# Reading a nanobody interface, variant by variant

The target is a bacterial VOC domain-containing protein.

Target sequence: MNGQVTYFELPSTDIDATQQFWGSLFGWKFNEGNFPGYSMIQGSEPMGGSPHDDATRHPRIYFAVDDIAAAVSRVRELGGTAEDPVTIPSGLFAHCKDDQGVEFSLSQQA

Starting nanobody, numbered sequentially along the chain: DVQLQESGGGLVQAGGSLRLSCAASGSTLSALISGWWRQAPGKEREFVARISRSGNTYLADSVKGRFTISIDSAENTLALQMNRLKPEDTAVYYCFAFFMSIYWGQGTQVTVSS

Co-folded model of the target and the binder:
Amino acid sequence: MNGQVTYFELPSTDIDATQQFWGSLFGWKFNEGNFPGYSMIQGSEPMGGSPHDDATRHPRIYFAVDDIAAAVSRVRELGGTAEDPVTIPSGLFAHCKDDQGVEFSLSQQA
Amino acid sequence: DVQLQESGGGLVQAGGSLRLSCAASGSTLSALISGWWRQAPGKEREFVARISRSGNTYLADSVKGRFTISIDSAENTLALQMNRLKPEDTAVYYCFAFFMSIYWGQGTQVTVSS
């Protein structure tokens, strides 16, 4: 099934404050390389990003799976919730919660 | 494979309007961050607008109040409504989509005559 963390996001309502905090804590750099409103995180492993103007107050964590349809079914069997997979440029993604409501995402790369 | 195809470009008089469309295949736009860049002849690419997965929009200062960005989830298309066009808006407009990495369309020409 897999289960390796492959990506994460740190949502931000004030990107300067986010850069100050995480840069001071871990030495990470936040760069808007692709377009305004999303920063790529340099220095972390795995790679991460920071969506701007995002009121979410917890990290988004992406777990790799080999077969997202099977993983979604298994999440539901275990008492969690899972949205149907959505196509993204790098493969498939499904937003989930465990049986206590903890949010996470599944990611299947091609 | 994600593919983005722009349409709606053309020649328009200053003060006029155009609506650009970007049709996506191989991906669901509402699950992505998407938007527009433009490039005038002999100039660097310039950011125009983007829309987040939550529907929040950002527009460049040079186009605020004149341009609007939106997604039609049913048609899986990204749109850029361009009003009160100026000659300096003349450029090739590229749509993009982003999830962990960026994907580009081929571009559509917008020419604004004075």

All structures and outcomes here are predictions; none comes from an experiment.

## 1. Phe99→His

The binder's Phe99, in CDR3, rests against target Tyr62 and Ile88. What does a smaller, more polar ring do here?

Result: Predicted affinity increases, and this variant becomes the working design. His99 keeps both contacts and adds target Phe93, which binder Leu32 also meets in place of Ile88. The smaller ring may fit this cluster more comfortably.

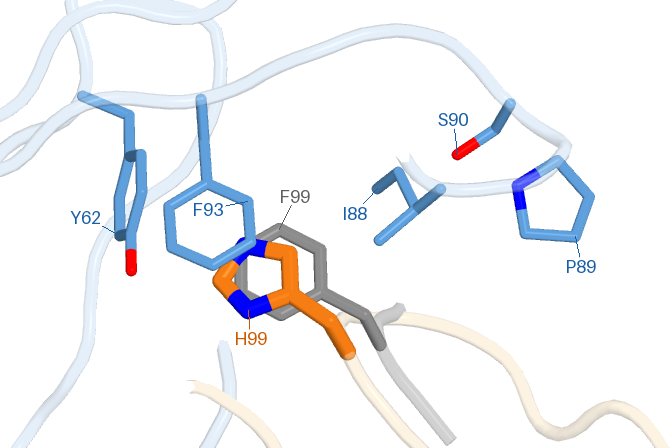
Phe99→His near target Tyr62, Ile88 and Phe93, with the old side chain gray, the new one orange and target residues blue. Throughout, dashed lines are the polar contacts of just the one model drawn; the description keeps to bonds found in a majority of the models.

## 2. His99→Ile

His99 now touches target Tyr62, Ile88 and Phe93. Can a branched aliphatic side chain stand in for it?

Result: Predicted affinity decreases sharply, so His99 stays. Ile99 keeps Ile88 and Phe93 but loses Tyr62, and several contacts elsewhere disappear. Reaching that tyrosine may take a flat ring.

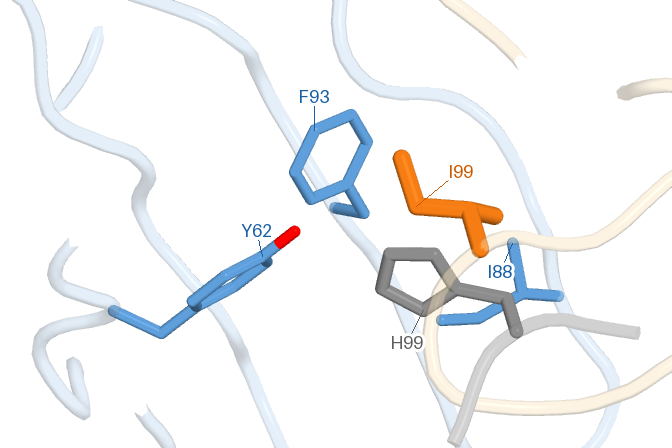
His99→Ile among target Tyr62, Ile88 and Phe93.

## 3. His99→Phe and Ile102→Leu

His99 sits among those same three residues, while binder Ile102 touches target Asn34. How does phenylalanine fare alongside a leucine?

Result: The pair brings a large predicted loss and is dropped. Phe99 touches the same partners, and Leu102 adds target Phe35, so the contacts do not explain it. Undoing the first replacement probably contributes.

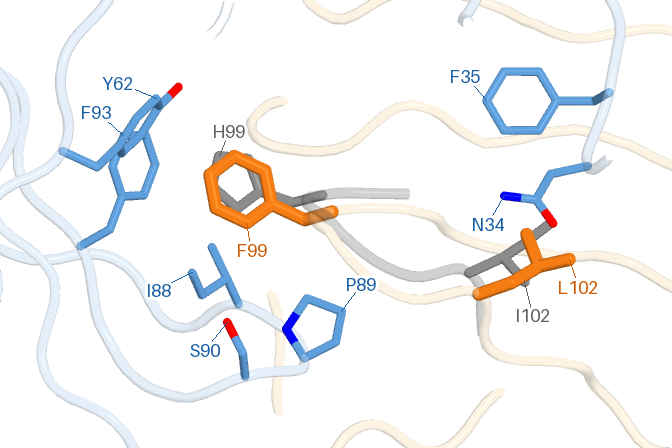
His99→Phe and Ile102→Leu with target Asn34, Phe35, Tyr62, Ile88 and Phe93.

## 4. Met100→Arg

The binder's Met100 lies against target Tyr7 and Tyr62. What happens with a long, positively charged side chain?

Result: The replacement is predicted to be harmless but no improvement, and Met100 stays. Arg100 loses Tyr62, keeps Tyr7 and hydrogen-bonds to the backbone of target Thr6. Its flexible stem may mimic methionine, with the new bond offsetting the lost contact.

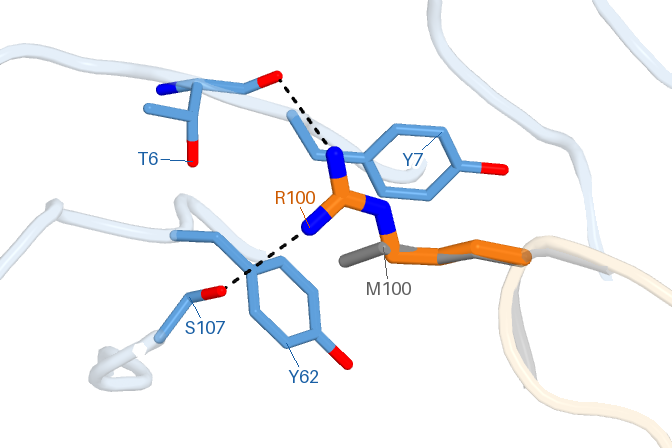
Met100→Arg near target Thr6, Tyr7 and Tyr62.

## 5. Ser27→Asp and Phe98→Tyr

In CDR1, Ser27 hydrogen-bonds to the backbone of target Thr87. In CDR3, Phe98 meets target Asn34, Phe35 and Tyr38. What comes of adding a charge to one and a hydroxyl to the other?

Result: This variant is predicted to bind far more weakly and is set aside. It has no reliable modelled position on the target, and either replacement could be responsible.

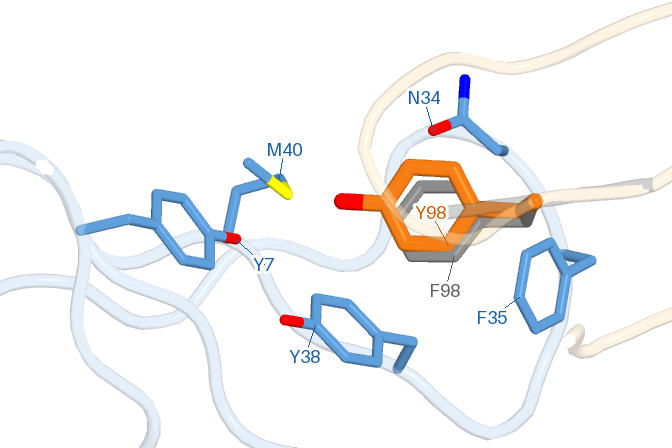
Phe98→Tyr, overlaid on the earlier design's pose, near target Asn34, Phe35 and Tyr38.

## 6. Ile33→Lys and Phe96→Met

Binder residues Ile33 and Phe96 both touch target Phe35, and Ile33 also reaches Tyr38. How does this aromatic patch respond to two flexible side chains, one of them charged?

Result: The pair is predicted to be very harmful and is not kept. No trustworthy binding geometry emerges. Burying a charge or losing a ring could each disturb the packing around Phe35.

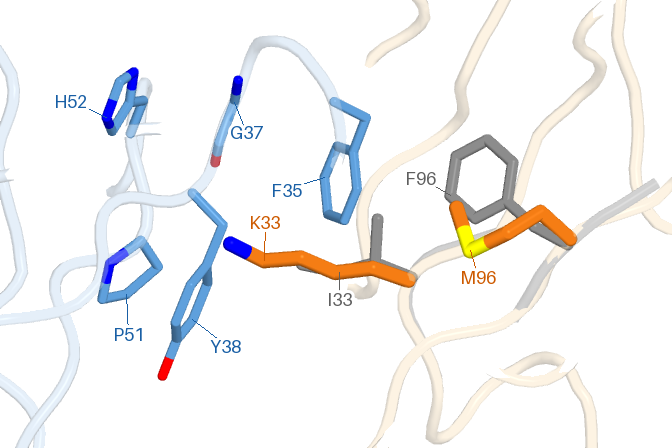
Ile33→Lys and Phe96→Met, overlaid on the earlier design's pose, near target Phe35 and Tyr38.

## 7. Phe98→Gly and Ile102→Leu

Phe98 covers target Asn34, Phe35 and Tyr38, and Ile102 shares Asn34. What if the first side chain is removed and the second reshaped?

Result: Predicted affinity decreases, and the working design stands. Gly98 only grazes Phe35, while Leu102 shifts from Asn34 to Phe35. The missing ring is a plausible cause, though it is not tested alone.

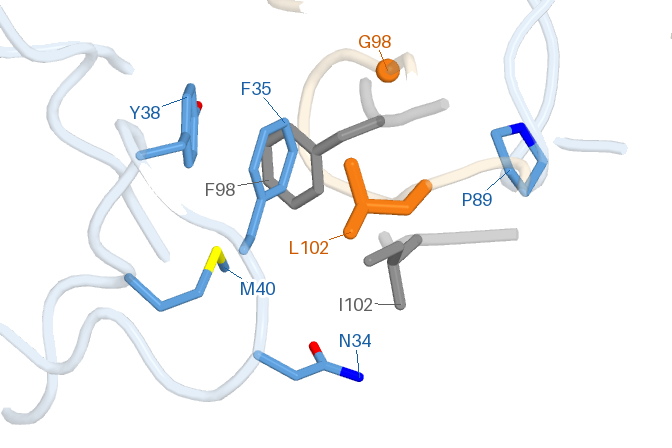
Phe98→Gly and Ile102→Leu near target Asn34, Phe35 and Tyr38.

## 8. Met100→Asp

Met100 spans target Tyr7 and Tyr62. How does a short, acidic side chain compare?

Result: A large predicted loss keeps Met100 in place, and the variant's binding position is uncertain. Unlike methionine or arginine, aspartate has no long stem to lay against a tyrosine, which may leave its charge too close to the rings.

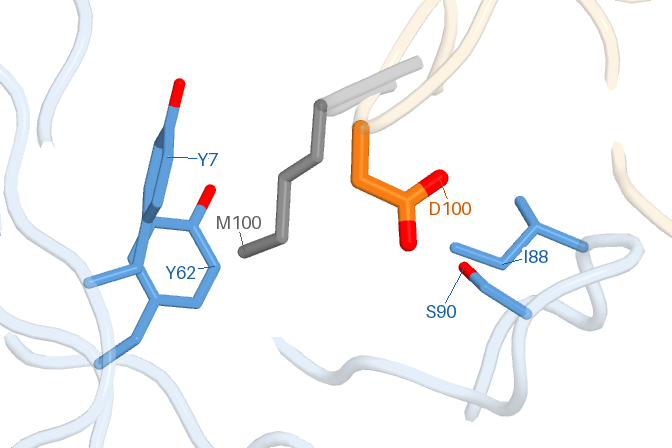
Met100→Asp, overlaid on the earlier design's pose, near target Tyr7 and Tyr62.

## 9. Ser52→Asn and Arg53→Pro

In CDR2, Ser52 has no lasting target contact, while Arg53 forms a salt bridge with target Glu9. What follows from an amide at one position and a rigid proline at the next?

Result: The variant is predicted to bind more tightly and becomes the working design. Pro53 makes no persistent contact, but Asn52 hydrogen-bonds to the backbone of target Asp53. Binder Asn56 also settles against that aspartate, and His99 gains a hydrogen bond to target Tyr62. The loop may sit better, though neither replacement can be credited separately.

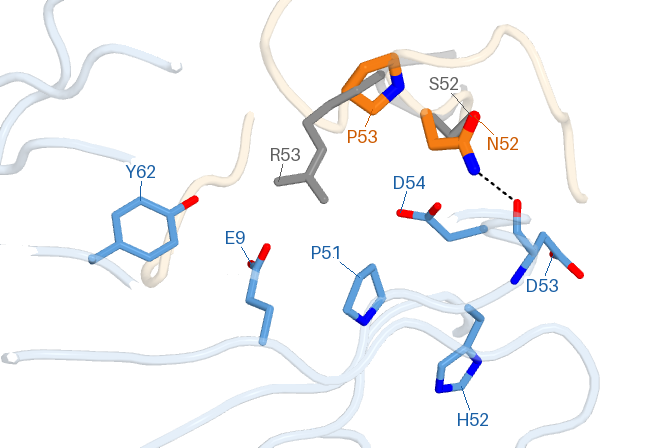
Ser52→Asn and Arg53→Pro near target Glu9, His52 and Asp53.

## 10. Ala31→Gly

The binder's Ala31 touches target Val86. How much does one methyl group matter?

Result: Predicted affinity falls steeply, so Ala31 stays. Gly31 loses Val86 and only brushes target Phe93. Glycine removes a small hydrophobic contact and may also loosen CDR1.

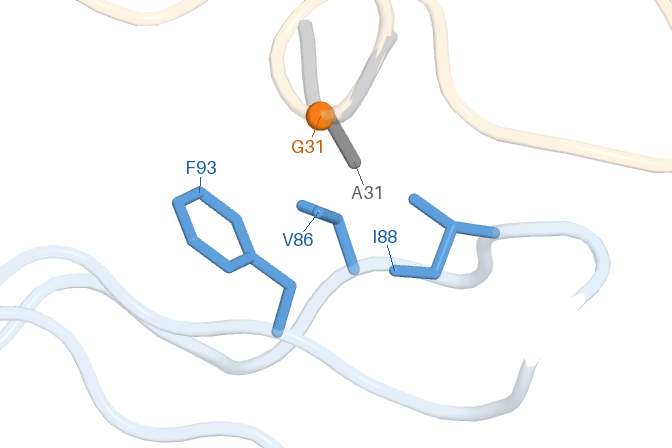
Ala31→Gly, with the old binder overlaid on the new pose, near target Val86, Ile88 and Phe93.

## 11. Arg50→Asp

Binder Arg50 hydrogen-bonds to the backbone of target Pro36 and forms a salt bridge with target Asp53. What does reversing its charge do?

Result: The reversal is predicted to be very harmful, and Arg50 remains. Asp50 makes neither bond and scarcely reaches Phe35 and Pro36. Binder Tyr58 picks up target Gly37 and Asp53, but that apparently cannot make up for the lost charge pairing.

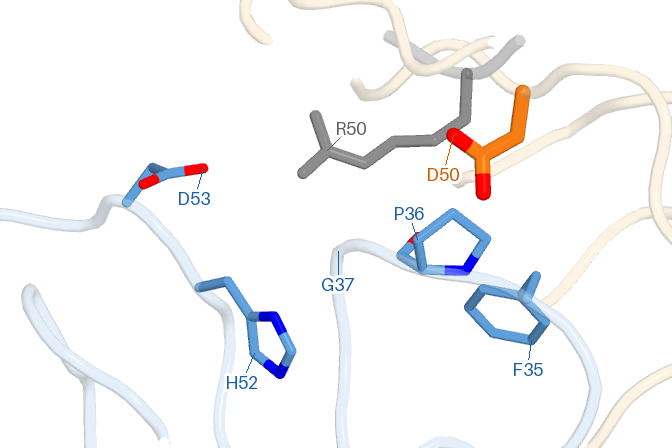
Arg50→Asp near target Phe35, Pro36 and Asp53.

## 12. Asn52→Glu

The binder's Asn52 hydrogen-bonds to the backbone of target Asp53. Can a longer, acidic side chain take over?

Result: The variant is predicted to bind much more weakly and is discarded. Its placement on the target is unresolved, but repulsion from Asp53 is a reasonable explanation.

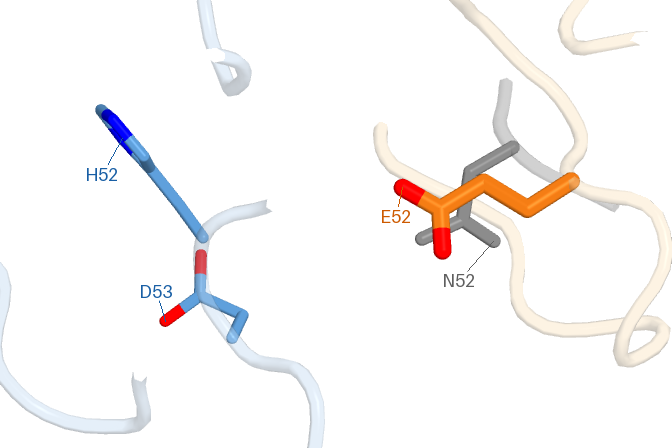
Asn52→Glu beside target His52 and Asp53.

## 13. Asn52→Lys

The starting point is again Asn52, bonded to the backbone of target Asp53. What about a positive charge?

Result: Predicted affinity is essentially unchanged, and Asn52 stays. Lys52 hydrogen-bonds to the backbones of target Gly37 and His52, while binder Arg50 and Asn56 lose their bonds to Asp53. Gains and losses seem to balance, suggesting that this position accepts different hydrogen-bond donors.

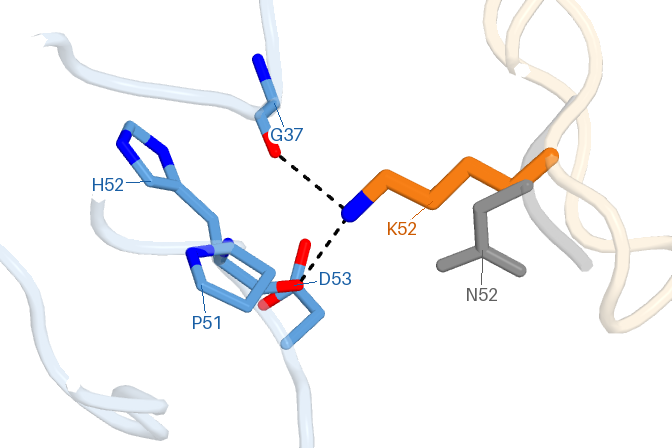
Asn52→Lys near target Gly37, His52 and Asp53.

## 14. Ser54→Ala and Tyr58→Trp

Binder Ser54 only skims target Asp53, while Tyr58 leans on target Pro36. What happens when one loses its hydroxyl and the other gets a larger ring?

Result: The predicted loss is large, and neither replacement is kept. Ala54 has no stable contact, Trp58 leaves Pro36 and hardly meets Asp53, and binder Asn56 loses its hold on that aspartate. CDR2 may be displaced by either change.

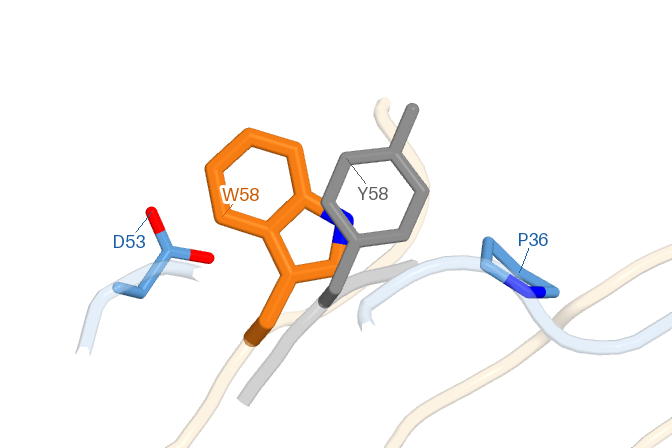
Tyr58→Trp near target Pro36 and Asp53.

## 15. Gly26→Ser and Tyr58→Ser

Binder Gly26 has only a faint contact with target Thr87, and Tyr58 rests on Pro36. How does serine do at both positions?

Result: Predicted affinity decreases greatly, leaving the working design as it is. Ser26 remains marginal, Ser58 has no regular partner, and Asn56 loses its packing against target Asp53. Uncovering Pro36 may matter, but so may losing glycine's backbone freedom.

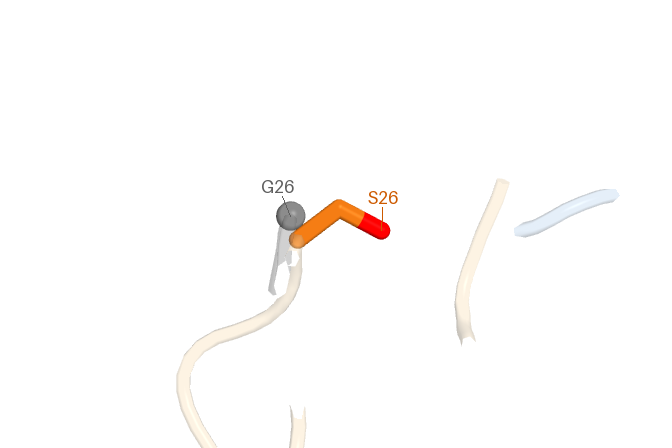
Gly26→Ser, with no target residue near enough to be drawn.

## 16. Ser27→Arg

Ser27 hydrogen-bonds to the backbone of target Thr87. Can a much longer donor fill that role?

Result: The replacement is predicted to be strongly harmful, so Ser27 stays. No dependable arrangement of the complex emerges. A close approach to the target backbone may suit only a small, neutral side chain.

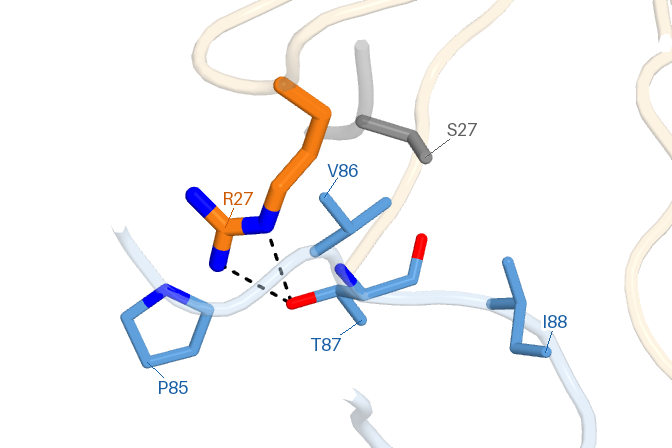
Ser27→Arg near target Val86, Thr87 and Ile88.

## 17. His99→Phe and Ile102→Glu

His99 now hydrogen-bonds to target Tyr62 besides packing against it, Ile88 and Phe93. Ile102 touches target Asn34. What is the effect of making the first nonpolar and the second acidic?

Result: The variant shows a large predicted loss and is dropped. Its binding mode is unclear. Phenylalanine cannot make the histidine's hydrogen bond, but the glutamate could also be at fault.

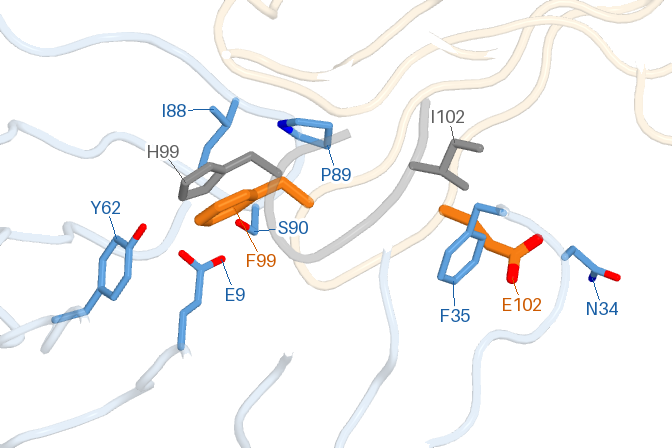
His99→Phe and Ile102→Glu with target Asn34, Tyr62 and Ile88.

## 18. Ser27→Leu and Met100→Ile

Ser27 bonds to the backbone of target Thr87, and Met100 touches target Tyr7 and Tyr62. How do two branched hydrophobic side chains fare?

Result: Much weaker binding is predicted, and both original residues stay. Leu27 lacks the hydrogen bond, Ile100 keeps only Tyr7, and binder Val2 and Thr28 lose contacts nearby. Since Arg100 gives up Tyr62 at no apparent net cost, position 27 is a suspect, though the pair cannot settle this.

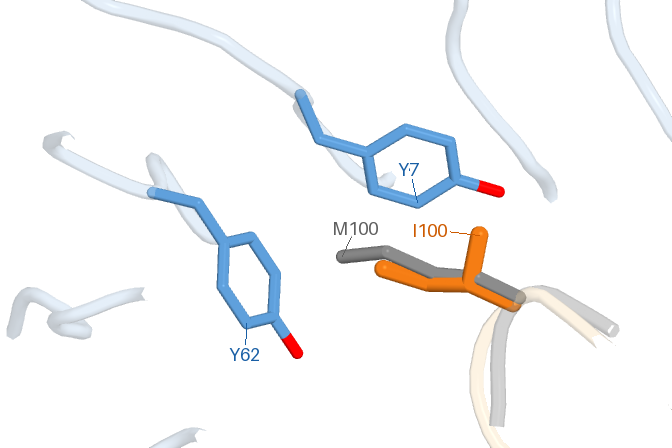
Met100→Ile near target Tyr7 and Tyr62.

## 19. Thr28→Glu

The binder's Thr28 sits against target Val86. What does a longer, charged side chain do here?

Result: Predicted affinity decreases, and Thr28 is retained. Glu28 makes only slight contact with Val86. Compact threonine probably suits that nonpolar neighbour better than a carboxylate does.

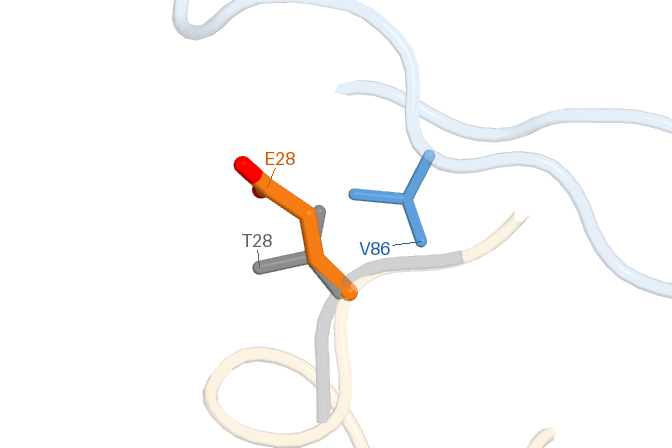
Thr28→Glu beside target Val86.

## The final design and what the predictions favor

The best design is variant 9, carrying Phe99→His, Ser52→Asn and Arg53→Pro. It is predicted to bind far more tightly than the starting nanobody, with moderate confidence in the modelled interface.

Final sequence: DVQLQESGGGLVQAGGSLRLSCAASGSTLSALISGWWRQAPGKEREFVARINPSGNTYLADSVKGRFTISIDSAENTLALQMNRLKPEDTAVYYCFAFHMSIYWGQGTQVTVSS

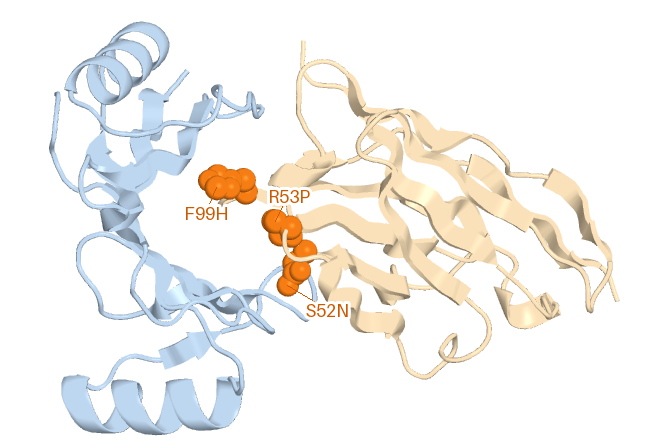
The final complex, with the target pale blue, the binder pale orange and side chains that differ from the start shown as orange spheres.

Against target Tyr62, Ile88 and Phe93, the predictions favor histidine at binder position 99, a small ring that can both pack and hydrogen-bond. Next to it, position 100 takes a long, flexible methionine or arginine against target Tyr7, but not aspartate.

Around target Phe35, Pro36 and Tyr38, the favored design keeps a hydrophobic and aromatic cover of Ile33, Phe47, Tyr58, Phe96 and Phe98. The evidence here is less specific, since these positions are changed only in pairs or not at all.

Near target Asp53, the predictions favor hydrogen-bond donors and positive charge: Arg50, and asparagine or lysine at 52, in a loop carrying Pro53. Acidic residues at 50 and 52 are disfavored.

Along target Val86 and Thr87, they favor compact, neutral side chains in Ser27, Thr28 and Ala31. Avoid long, charged residues at 27 and 28, and keep the methyl group at 31.